Worked mutants of a nanobody against a glycosyltransferase family 2 protein

The target is a glycosyltransferase family 2 protein from Heyndrickxia coagulans, possibly one domain of it.

Target sequence, numbered sequentially from its first residue: MKVSVILPVYNVANYLDDCMESLARQTLPAYEIIAVDDGSKDGSRKVLKKWAARLPQLKVIRQKHSGAPGGPRNKGLALATGDYIHFLDPDDYIDHGFYGSSFACIRKHDPRYRRDE

Starting binder, a nanobody (VHH), also numbered sequentially rather than by an antibody scheme: QVQLVESGGGLVQAGGSLRLSCAASGNIFSGSEMGWYRQTPGSQRELVATIDTGGKDGAGNTNYVDSVKGRFTISGDNAKNTVYLQMSSLKPEDTAVYYCNLLTPGPYASPERVYWGQGTQVTVSS

Here is the predicted structure of the unmutated complex.
Amino acid sequence: MKVSVILPVYNVANYLDDCMESLARQTLPAYEIIAVDDGSKDGSRKVLKKWAARLPQLKVIRQKHSGAPGGPRNKGLALATGDYIHFLDPDDYIDHGFYGSSFACIRKHDPRYRRDE
Amino acid sequence: QVQLVESGGGLVQAGGSLRLSCAASGNIFSGSEMGWYRQTPGSQRELVATIDTGGKDGAGNTNYVDSVKGRFTISGDNAKNTVYLQMSSLKPEDTAVYYCNLLTPGPYASPERVYWGQGTQVTVSS
């Protein structure tokens, strides 16, 4: 099962490490991870660059800000080469067995990150 | 398994029209999305138009890239498992290989299944 993860990124630097760590720890790894940076102005690009050095399946694509959530989603889908698509929000993370046993995205600890803005 | 068969491409003069078809063989479920993407040599594939195929008569929600709005129309025929792209007022910059795409819910909703057609060439001469 080749899963392409599409990660629409816009000004989410504070959430990206948890999201990326959850992808790095999968017992069945994603086939590719396509992070579409929709013109972030925070540290999101720097965090993605750090993770690209650790995860060979991570591709980072940068584009001019679209103003719409569907823009980076459709950009990522157009580039995907896997058999399955997972649209994952960067403020979410997934359990270690997600691609092996479960397809649902589960968000945990979310109030802590949102409150400390 | 699903197979996507595109047809209707070809050579046309600027200002002309073409109608692309994409027929899906196999089972298509509620909540599916079909669409058209295009690619020129040396460039990345880009969105053209999408339609939600979960509607009863194929008249689901549509989405278009700005450069084709008012010129291209995507529509569907659920009875034939087919989507169409009516292209009007064609410009040389519309020259590309056009790919049909199907995105359908998986057995556990997500991840979703994706299928691509082989592509059909559209060439618009000036």
């Amino acid at each position: 099962m080749k899963v392409s993860v599409i990660l629409p990124v816009y000004n989410v630097a504070n959430y990206l490490d948890d999201c990326m760590e959850s992808l790095a720890r999968q017992t069945l790894p994603a086939y590719e991870i396509i992070a579409v940076d929709d013109g972030s102005k925070d540290g999101s690009r720097k965090v993605l660059k750090k993770w690209a050095a650790r995860l060979p399946q991570l591709k980072v694509i940068r584009q001019k800000h679209s103003g719409a959530p569907g823009g980076p989603r459709n950009k990522g889908l157009a580039l995907a080469t896997g058999d399955y698509i997972h649209f994952l929000d960067p403020d979410d993370y997934i359990d270690h067995g997600f691609y092996g046993s479960s397809f649902a995205c589960i968000r945990k600890h979310d109030p802590r990150y949102r409150r400390d803005e | 398994q699903v197979q996507l068969v595109e047809s209707g491409g070809g050579l046309v003069q600027a200002g002309g029209s073409l109608r692309l078809s994409c027929a899906a063989s196999g089972n298509i479920f509620s909540g599916s999305e079909m669409g058209w993407y295009r690619q020129t040599p040396g460039s990345q594939r880009e969105l053209v138009a999408t339609i939600d195929t979960g509607g009863k008569d194929g008249a689901g929600n549509t989405n278009y890239v700005d450069s084709v709005k008012g010129r291209f129309t995507i529509s569907g025929d659920n009875a034939k498992n087919t989507v169409y792209l009516q292209m009007s007022s064609l410009k040389p910059e519309d020259t590309a290989v056009y790919y049909c795409n199907l995105l359908t819910p998986g057995p556990y909703a997500s991840p979703e299944r994706v299928y691509w057609g082989q592509g059909t060439q559209v060439t618009v001469s000036s």

All structures and outcomes here are computed, not measured by experiment.

Take the starting nanobody and make one change in CDR3, its third binding loop: S to M at position 110. Does the longer, greasier side chain help?

Result. Predicted binding is essentially unchanged, so the starting design remains the running best. The binder's S110 makes only slight contact with the target's H86, and M110 makes equally slight contact with the target's S102 and I106. Elsewhere, the binder's V114 gains packing on target Y84, while E112 loses its packing on target F87. Methionine offers more hydrophobic surface, but it finds little to press against, which may be why nothing is gained.

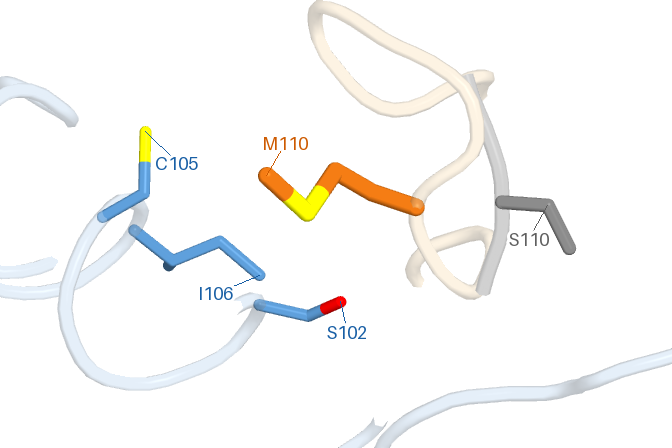
Close-up of S to M at position 110, with the old binder laid onto the new pose: old side chain gray, new one orange, and target residues S102, C105 and I106 blue. Here and below, any dashes link polar atoms that lie close in one sampled model; only those that persist from model to model count as bonds in the text.

The next mutant of the starting design carries three changes: E to R at position 33 in CDR1, and L to N at position 103 and S to A at position 110, both in CDR3. How does the set fare?

Result. This mutant is predicted to bind far worse, and the starting design stays the running best. Before the changes, E33 forms a salt bridge with target R73, L103 packs on target I85 and F87, and S110 lightly meets H86. The mutant gives no reliable modelled complex, so its new contacts cannot be read. Two of the swaps look costly on simple chemistry: R33 would bring positive charge towards a positive residue, and N103 would put a polar group where a hydrophobic one sat. The changes came together, so the blame cannot be divided.

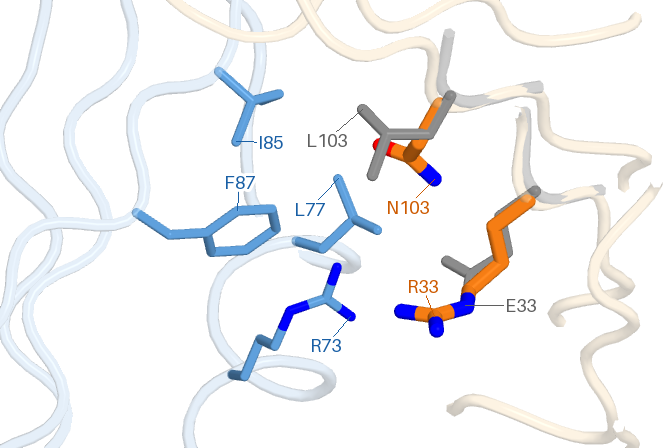
Close-up of L to N at position 103 and E to R at position 33, with the mutant laid onto the earlier design's pose, showing target residues R73, L77, I85 and F87.

Now consider a single change to the starting design, Y to P at position 108 in CDR3. What does swapping a large aromatic ring for a compact, rigid residue do?

Result. Predicted affinity increases by a large margin, and this mutant becomes the running best. Y108 only grazes target F103, whereas P108 packs on target S102, C105 and I106. The side chain of R113 now hydrogen-bonds to the backbone of target D83 instead of to Y84. The gain comes despite losing the E33 salt bridge with R73 and the packing of E112 on F87. A likely reason is that a smaller residue lets this part of the loop settle closer to the target.

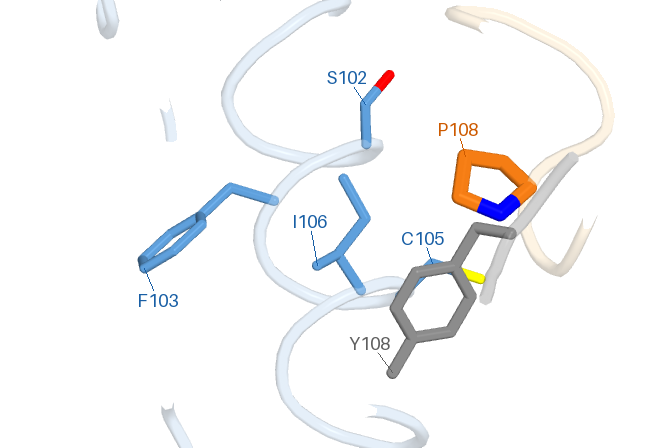
Close-up of Y to P at position 108, with target residues S102, F103, C105 and I106.

With P108 in place, the next change is R to F at position 113, near the end of CDR3. Can an aromatic side chain stand in for a charged one?

Result. Predicted binding is greatly reduced, and the P108 design stays the running best. R113 hydrogen-bonds through its side chain to the backbone of target D83 and packs on D83 and Y84. F113 keeps only the packing on Y84. Phenylalanine has neither the positive charge nor the hydrogen-bonding groups of arginine, and losing these beside an acidic residue probably accounts for much of the drop.

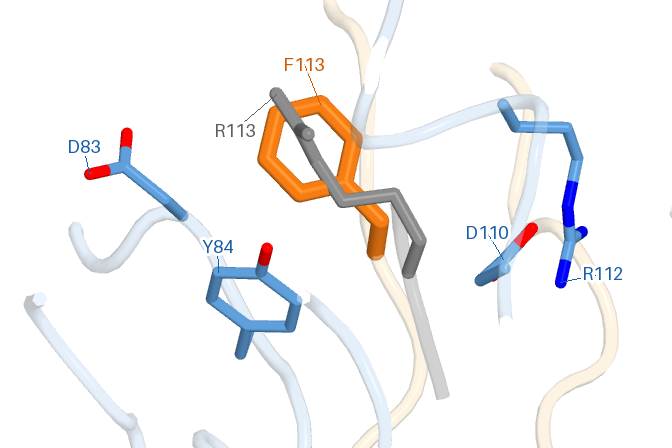
Close-up of R to F at position 113, with target residues D83, Y84, D110 and R112.

What if P107, the CDR3 neighbor of the new proline, is trimmed: P to A at position 107?

Result. This mutant is predicted to bind far worse, so the running best does not move. P107 packs on target H109, and A107 holds no lasting contact with the target. R113 also loses its packing on D83. Alanine is smaller and leaves the loop more flexible, and either property could explain the loss.

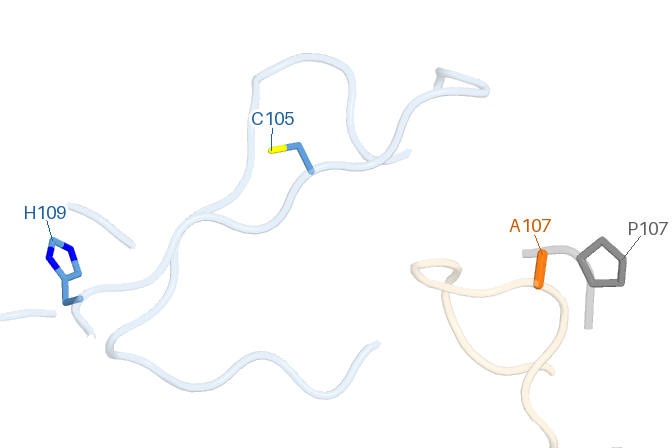
Close-up of P to A at position 107, with target residues C105 and H109.

Another CDR3 proline is changed next, again on the P108 design: P to L at position 111. Is a longer aliphatic side chain an advantage here?

Result. Predicted affinity increases, and the mutant with L111 becomes the running best. P111 packs on target V3, H86, Y99 and S102, while L111 packs on Y84, H86 and F103. Around it, the E33 salt bridge with R73 returns, L103 adds packing on L77, and P107 packs on I106, although R113 gives up its packing on D83. Leucine's larger, more flexible hydrophobic side chain plausibly suits these mostly aromatic neighbors.

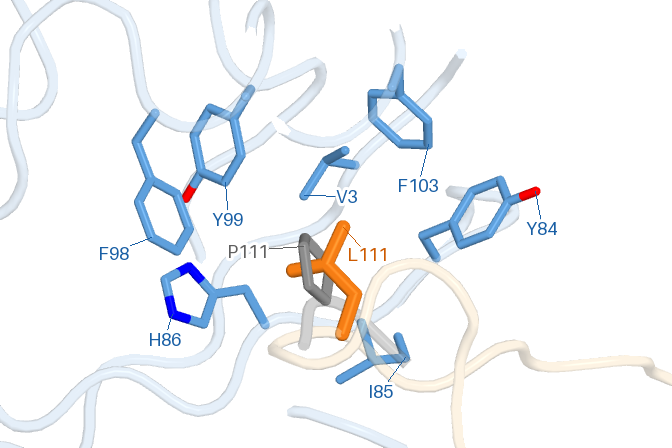
Close-up of P to L at position 111, with target residues V3, Y84, I85, H86, F98, Y99 and F103.

The new running best now takes three changes at once: F to P at position 29 in CDR1, and L to S at position 103 and L to F at position 111 in CDR3. Does more aromatic surface at 111 carry the set?

Result. No: predicted binding is greatly reduced, and the L111 design is kept. F111 touches more of the target than L111 did, packing on V3, Y84, H86, F98, Y99, S102 and F103. But S103 loses all of L103's packing on L77, I85 and F87. Position 29 has no steady contact before or after. Putting a small polar residue in a hydrophobic spot may outweigh the added ring contacts, though the combination does not isolate it.

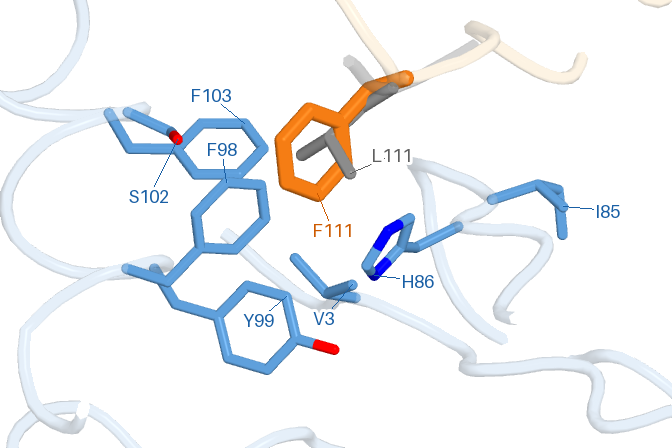
Close-up of L to F at position 111, with target residues V3, I85, H86, F98, Y99, S102 and F103.

Position 103 is then tested alone, with a side chain that stays hydrophobic but grows: L to F. Is hydrophobicity enough?

Result. This mutant is predicted to bind far worse, and the running best stands. L103 packs on target L77, I85 and F87, but with F103 in the binder no dependable complex is modelled, so there are no new contacts to compare. The bulky, flat ring may simply not fit the space that leucine fills.

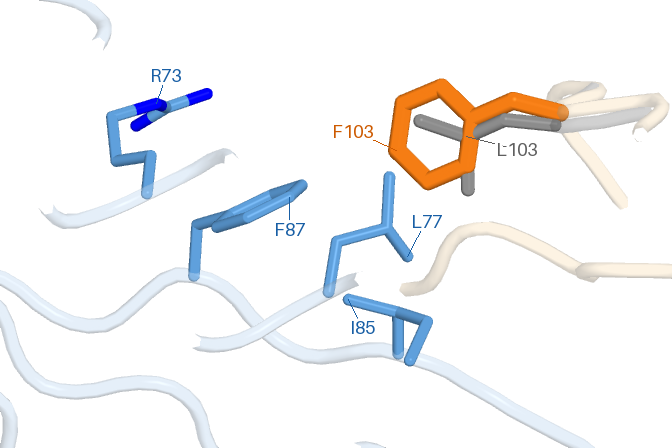
Close-up of L to F at position 103, with target residues R73, L77, I85 and F87.

Back at position 108, what happens when proline gives way to the smallest residue of all, P to G?

Result. Predicted binding is about the same, so the design with P108 is retained. P108 packs on target Y84, S102, F103 and I106, while G108 merely brushes S102. Its neighbors pick up contacts: P107 packs on Y84 and F103, and L111 packs on Y99. These gains may offset what the proline gave, suggesting that its own packing is not essential.

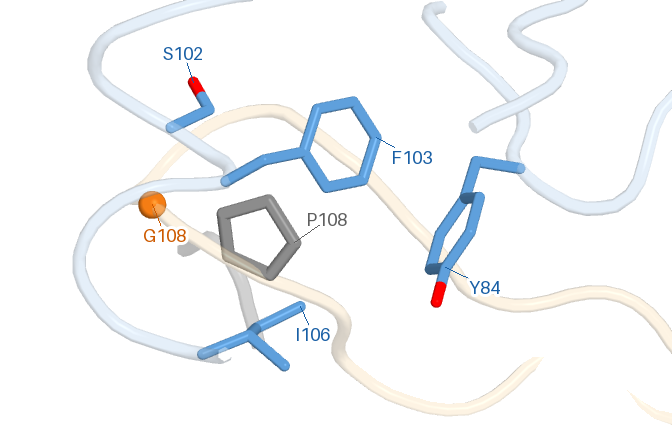
Close-up of P to G at position 108, with target residues Y84, S102, F103 and I106.

The running best next receives three CDR3 changes together: P to V at position 107, S to Y at position 110 and L to Y at position 111. Do two added aromatic rings pay off?

Result. Predicted affinity decreases sharply, and the running best is unchanged. V107 has only faint contact with target Y84, where P107 packed on I106 and Y113. Y110 packs on F98, just as S110 did. Y111 trades Y84 and F103 for V3 and Y99 while keeping H86. The E33 salt bridge with R73 is lost, as is P108's packing on Y84 and F103. The weakened contact at 107 is one plausible cause, but the three changes cannot be separated.

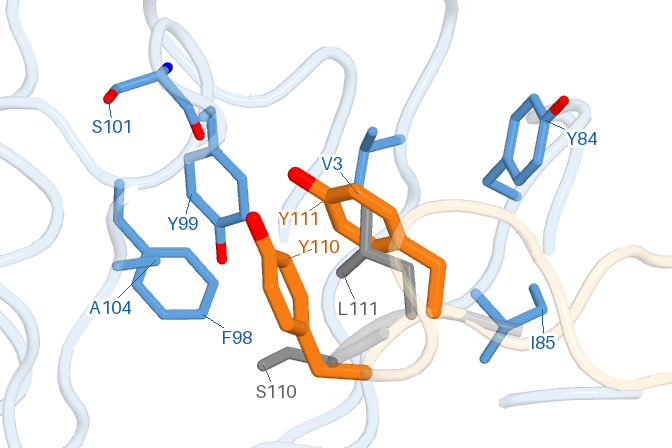
Close-up of L to Y at position 111 and S to Y at position 110, with target residues V3, Y84, I85, F98, Y99, S101 and A104.

Position 103 gets another single change, L to Q, which keeps a fair length but adds polarity. Is length what counts?

Result. Predicted binding is much worse, and L103 stays in the running best. Q103 still packs on target F87 but loses L77 and I85. The E33 salt bridge with R73 and the packing of P107 on I106 also disappear. A polar amide among hydrophobic residues is a likely reason for the fall.

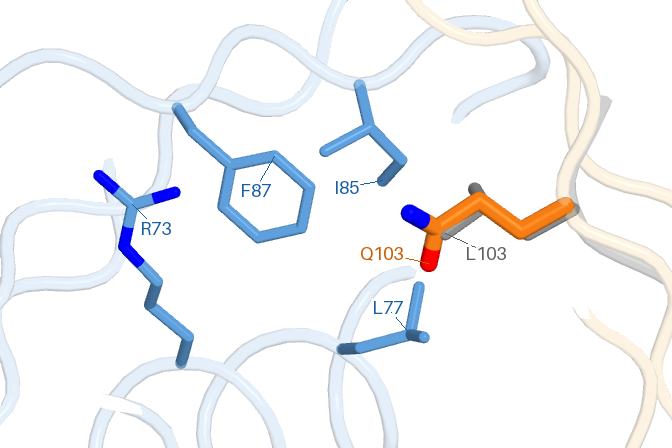
Close-up of L to Q at position 103, with target residues R73, L77, I85 and F87.

At position 111, how does leucine compare with its isomer, L to I?

Result. The two are predicted to bind about equally well, and the L111 design remains the running best. I111 keeps packing on target Y84 and H86, and exchanges F103 for F98 and Y99. Elsewhere, L103 loses L77, P107 loses I106 and P108 loses Y84. Isoleucine matches leucine in size and hydrophobicity, which may be why the swap is tolerated.

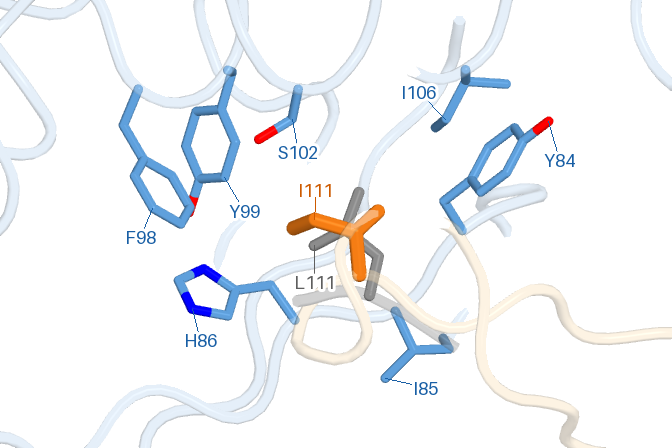
Close-up of L to I at position 111, with target residues Y84, I85, H86, F98, Y99, S102 and I106.

Three more changes now go onto the running best together: F to L at position 29 in CDR1, and L to V at position 111 and R to T at position 113 in CDR3. Can smaller side chains do the same work?

Result. Predicted affinity drops heavily, and the running best holds. V111 keeps Y84 and H86 but loses F103. T113 packs on target Y84, as R113 did, and position 29 again has no steady contact. P108 loses its packing on Y84, F103 and I106. The missing positive charge at 113 may matter, as may the shorter side chain at 111, but this mutant cannot tell them apart.

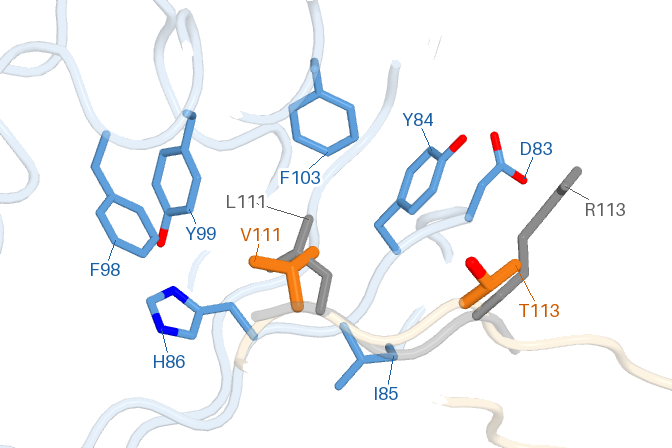
Close-up of L to V at position 111 and R to T at position 113, with target residues D83, Y84, I85, H86, F98, Y99 and F103.

A further CDR3 trio follows on the running best: G to I at position 106, P to H at position 108 and E to Y at position 112. What do these larger side chains do?

Result. Predicted binding is improved, and this mutant becomes the running best. G106 had no steady contact, while the binder's I106 packs on target Y84 and I106. H108 packs on H109, giving up P108's contacts with Y84, S102, F103 and I106. Y112 retains what E112 had, a backbone-to-backbone hydrogen bond with I85 and packing on F87. L111 gains S102 and R113 regains D83, though P107 loses I106. The new hydrophobic contact at 106 is an attractive explanation, but no mutant tests it alone.

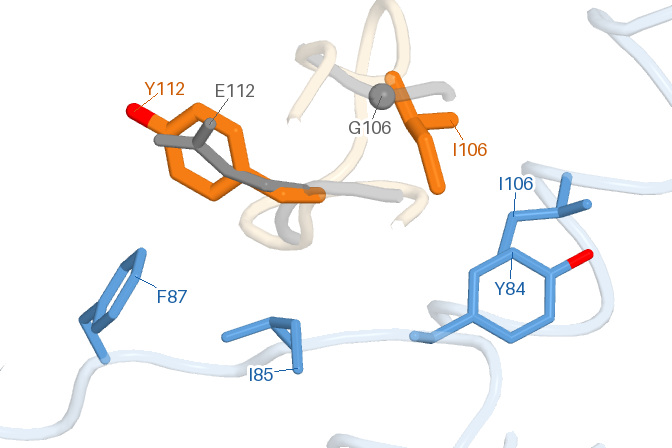
Close-up of E to Y at position 112 and G to I at position 106, with target residues Y84, I85, F87 and I106.

On this design, N to K is tried at position 101, at the start of CDR3. Does a longer, charged side chain find a use?

Result. The mutant is predicted to bind worse, and the running best is kept. N101 hardly meets target L77, whereas K101 packs on it. In the same model, the framework residue R45 loses its side-chain hydrogen bond to the backbone of target A78. That lost bond may cost more than the new packing returns.

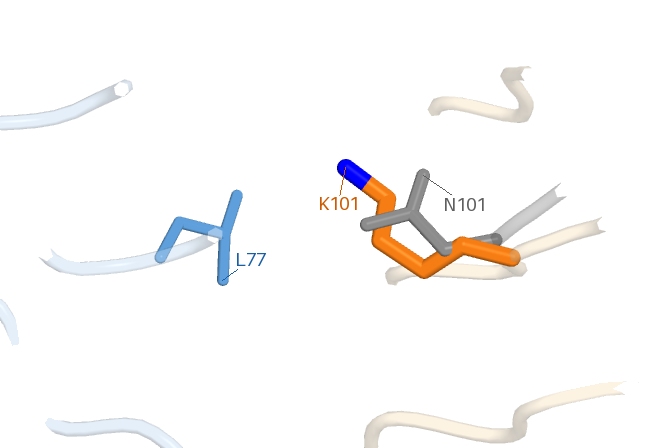
Close-up of N to K at position 101, with target residue L77.

Lastly, Y to G at position 115 removes an entire aromatic side chain at the end of CDR3. Is it missed?

Result. Predicted binding is unchanged, so Y115 stays. Neither residue has a steady contact with the target. R113 switches from D83 to a salt bridge with target D110, and H108 loses its packing on H109. Position 115's lack of contact fits the small effect, and the new salt bridge may balance the other losses.

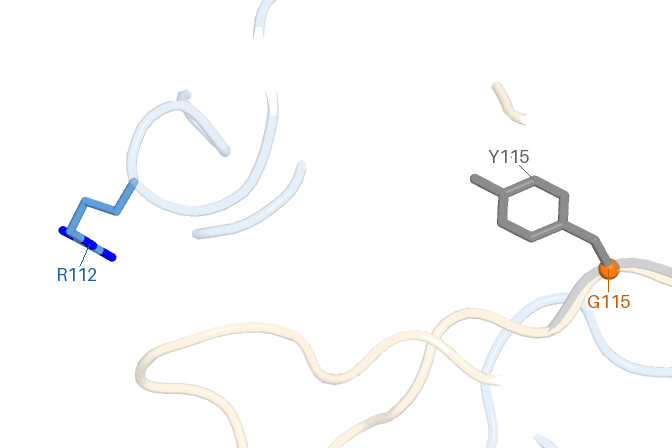
Close-up of Y to G at position 115, with target residue R112.

The overall best is therefore the mutant with I106, H108, L111 and Y112, predicted to bind far better than the starting nanobody.

Final binder sequence: QVQLVESGGGLVQAGGSLRLSCAASGNIFSGSEMGWYRQTPGSQRELVATIDTGGKDGAGNTNYVDSVKGRFTISGDNAKNTVYLQMSSLKPEDTAVYYCNLLTPIPHASLYRVYWGQGTQVTVSS

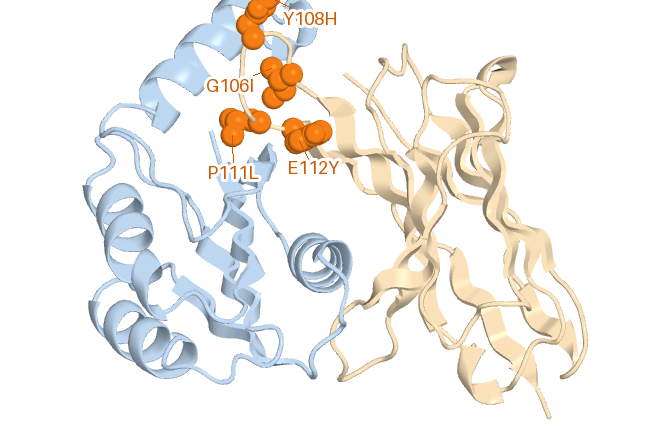
The whole final complex, with the target pale blue, the binder pale orange, and the side chains that differ from the start shown as orange spheres.

What does this target want from a binder? The predictions favor a hydrophobic CDR3 with a well-placed positive charge. Position 103 should be leucine, facing target L77, I85 and F87: phenylalanine and glutamine each fail alone, and asparagine and serine appear only in failing combinations. Position 111 favors a mid-sized aliphatic residue near H86 and its neighbors. Leucine improves on proline and isoleucine equals leucine, while valine, phenylalanine and tyrosine were seen only in poor combinations and remain unjudged.

Position 113 favors arginine, whose charge and hydrogen bonding suit the area around D83. Phenylalanine is clearly worse there, and threonine is doubtful. Position 107 favors proline over alanine, with valine untested by itself. At 108, tyrosine is best avoided: proline and glycine do equally well, and histidine is acceptable within the final trio. Isoleucine at 106 and tyrosine at 112 are promising, but their separate contributions are unknown.

Asparagine is preferred to lysine at 101, while 110 tolerates methionine and 115 tolerates glycine. The E33 salt bridge with R73 comes and goes among the better designs, so it looks helpful at most. The framework contacts of Y37, Q44, R45 and L47 with target residues N74 to L79 were never changed directly, and keeping them is the cautious choice. Above all, the predictions advise against polar or oversized side chains at 103 and against giving up the arginine at 113.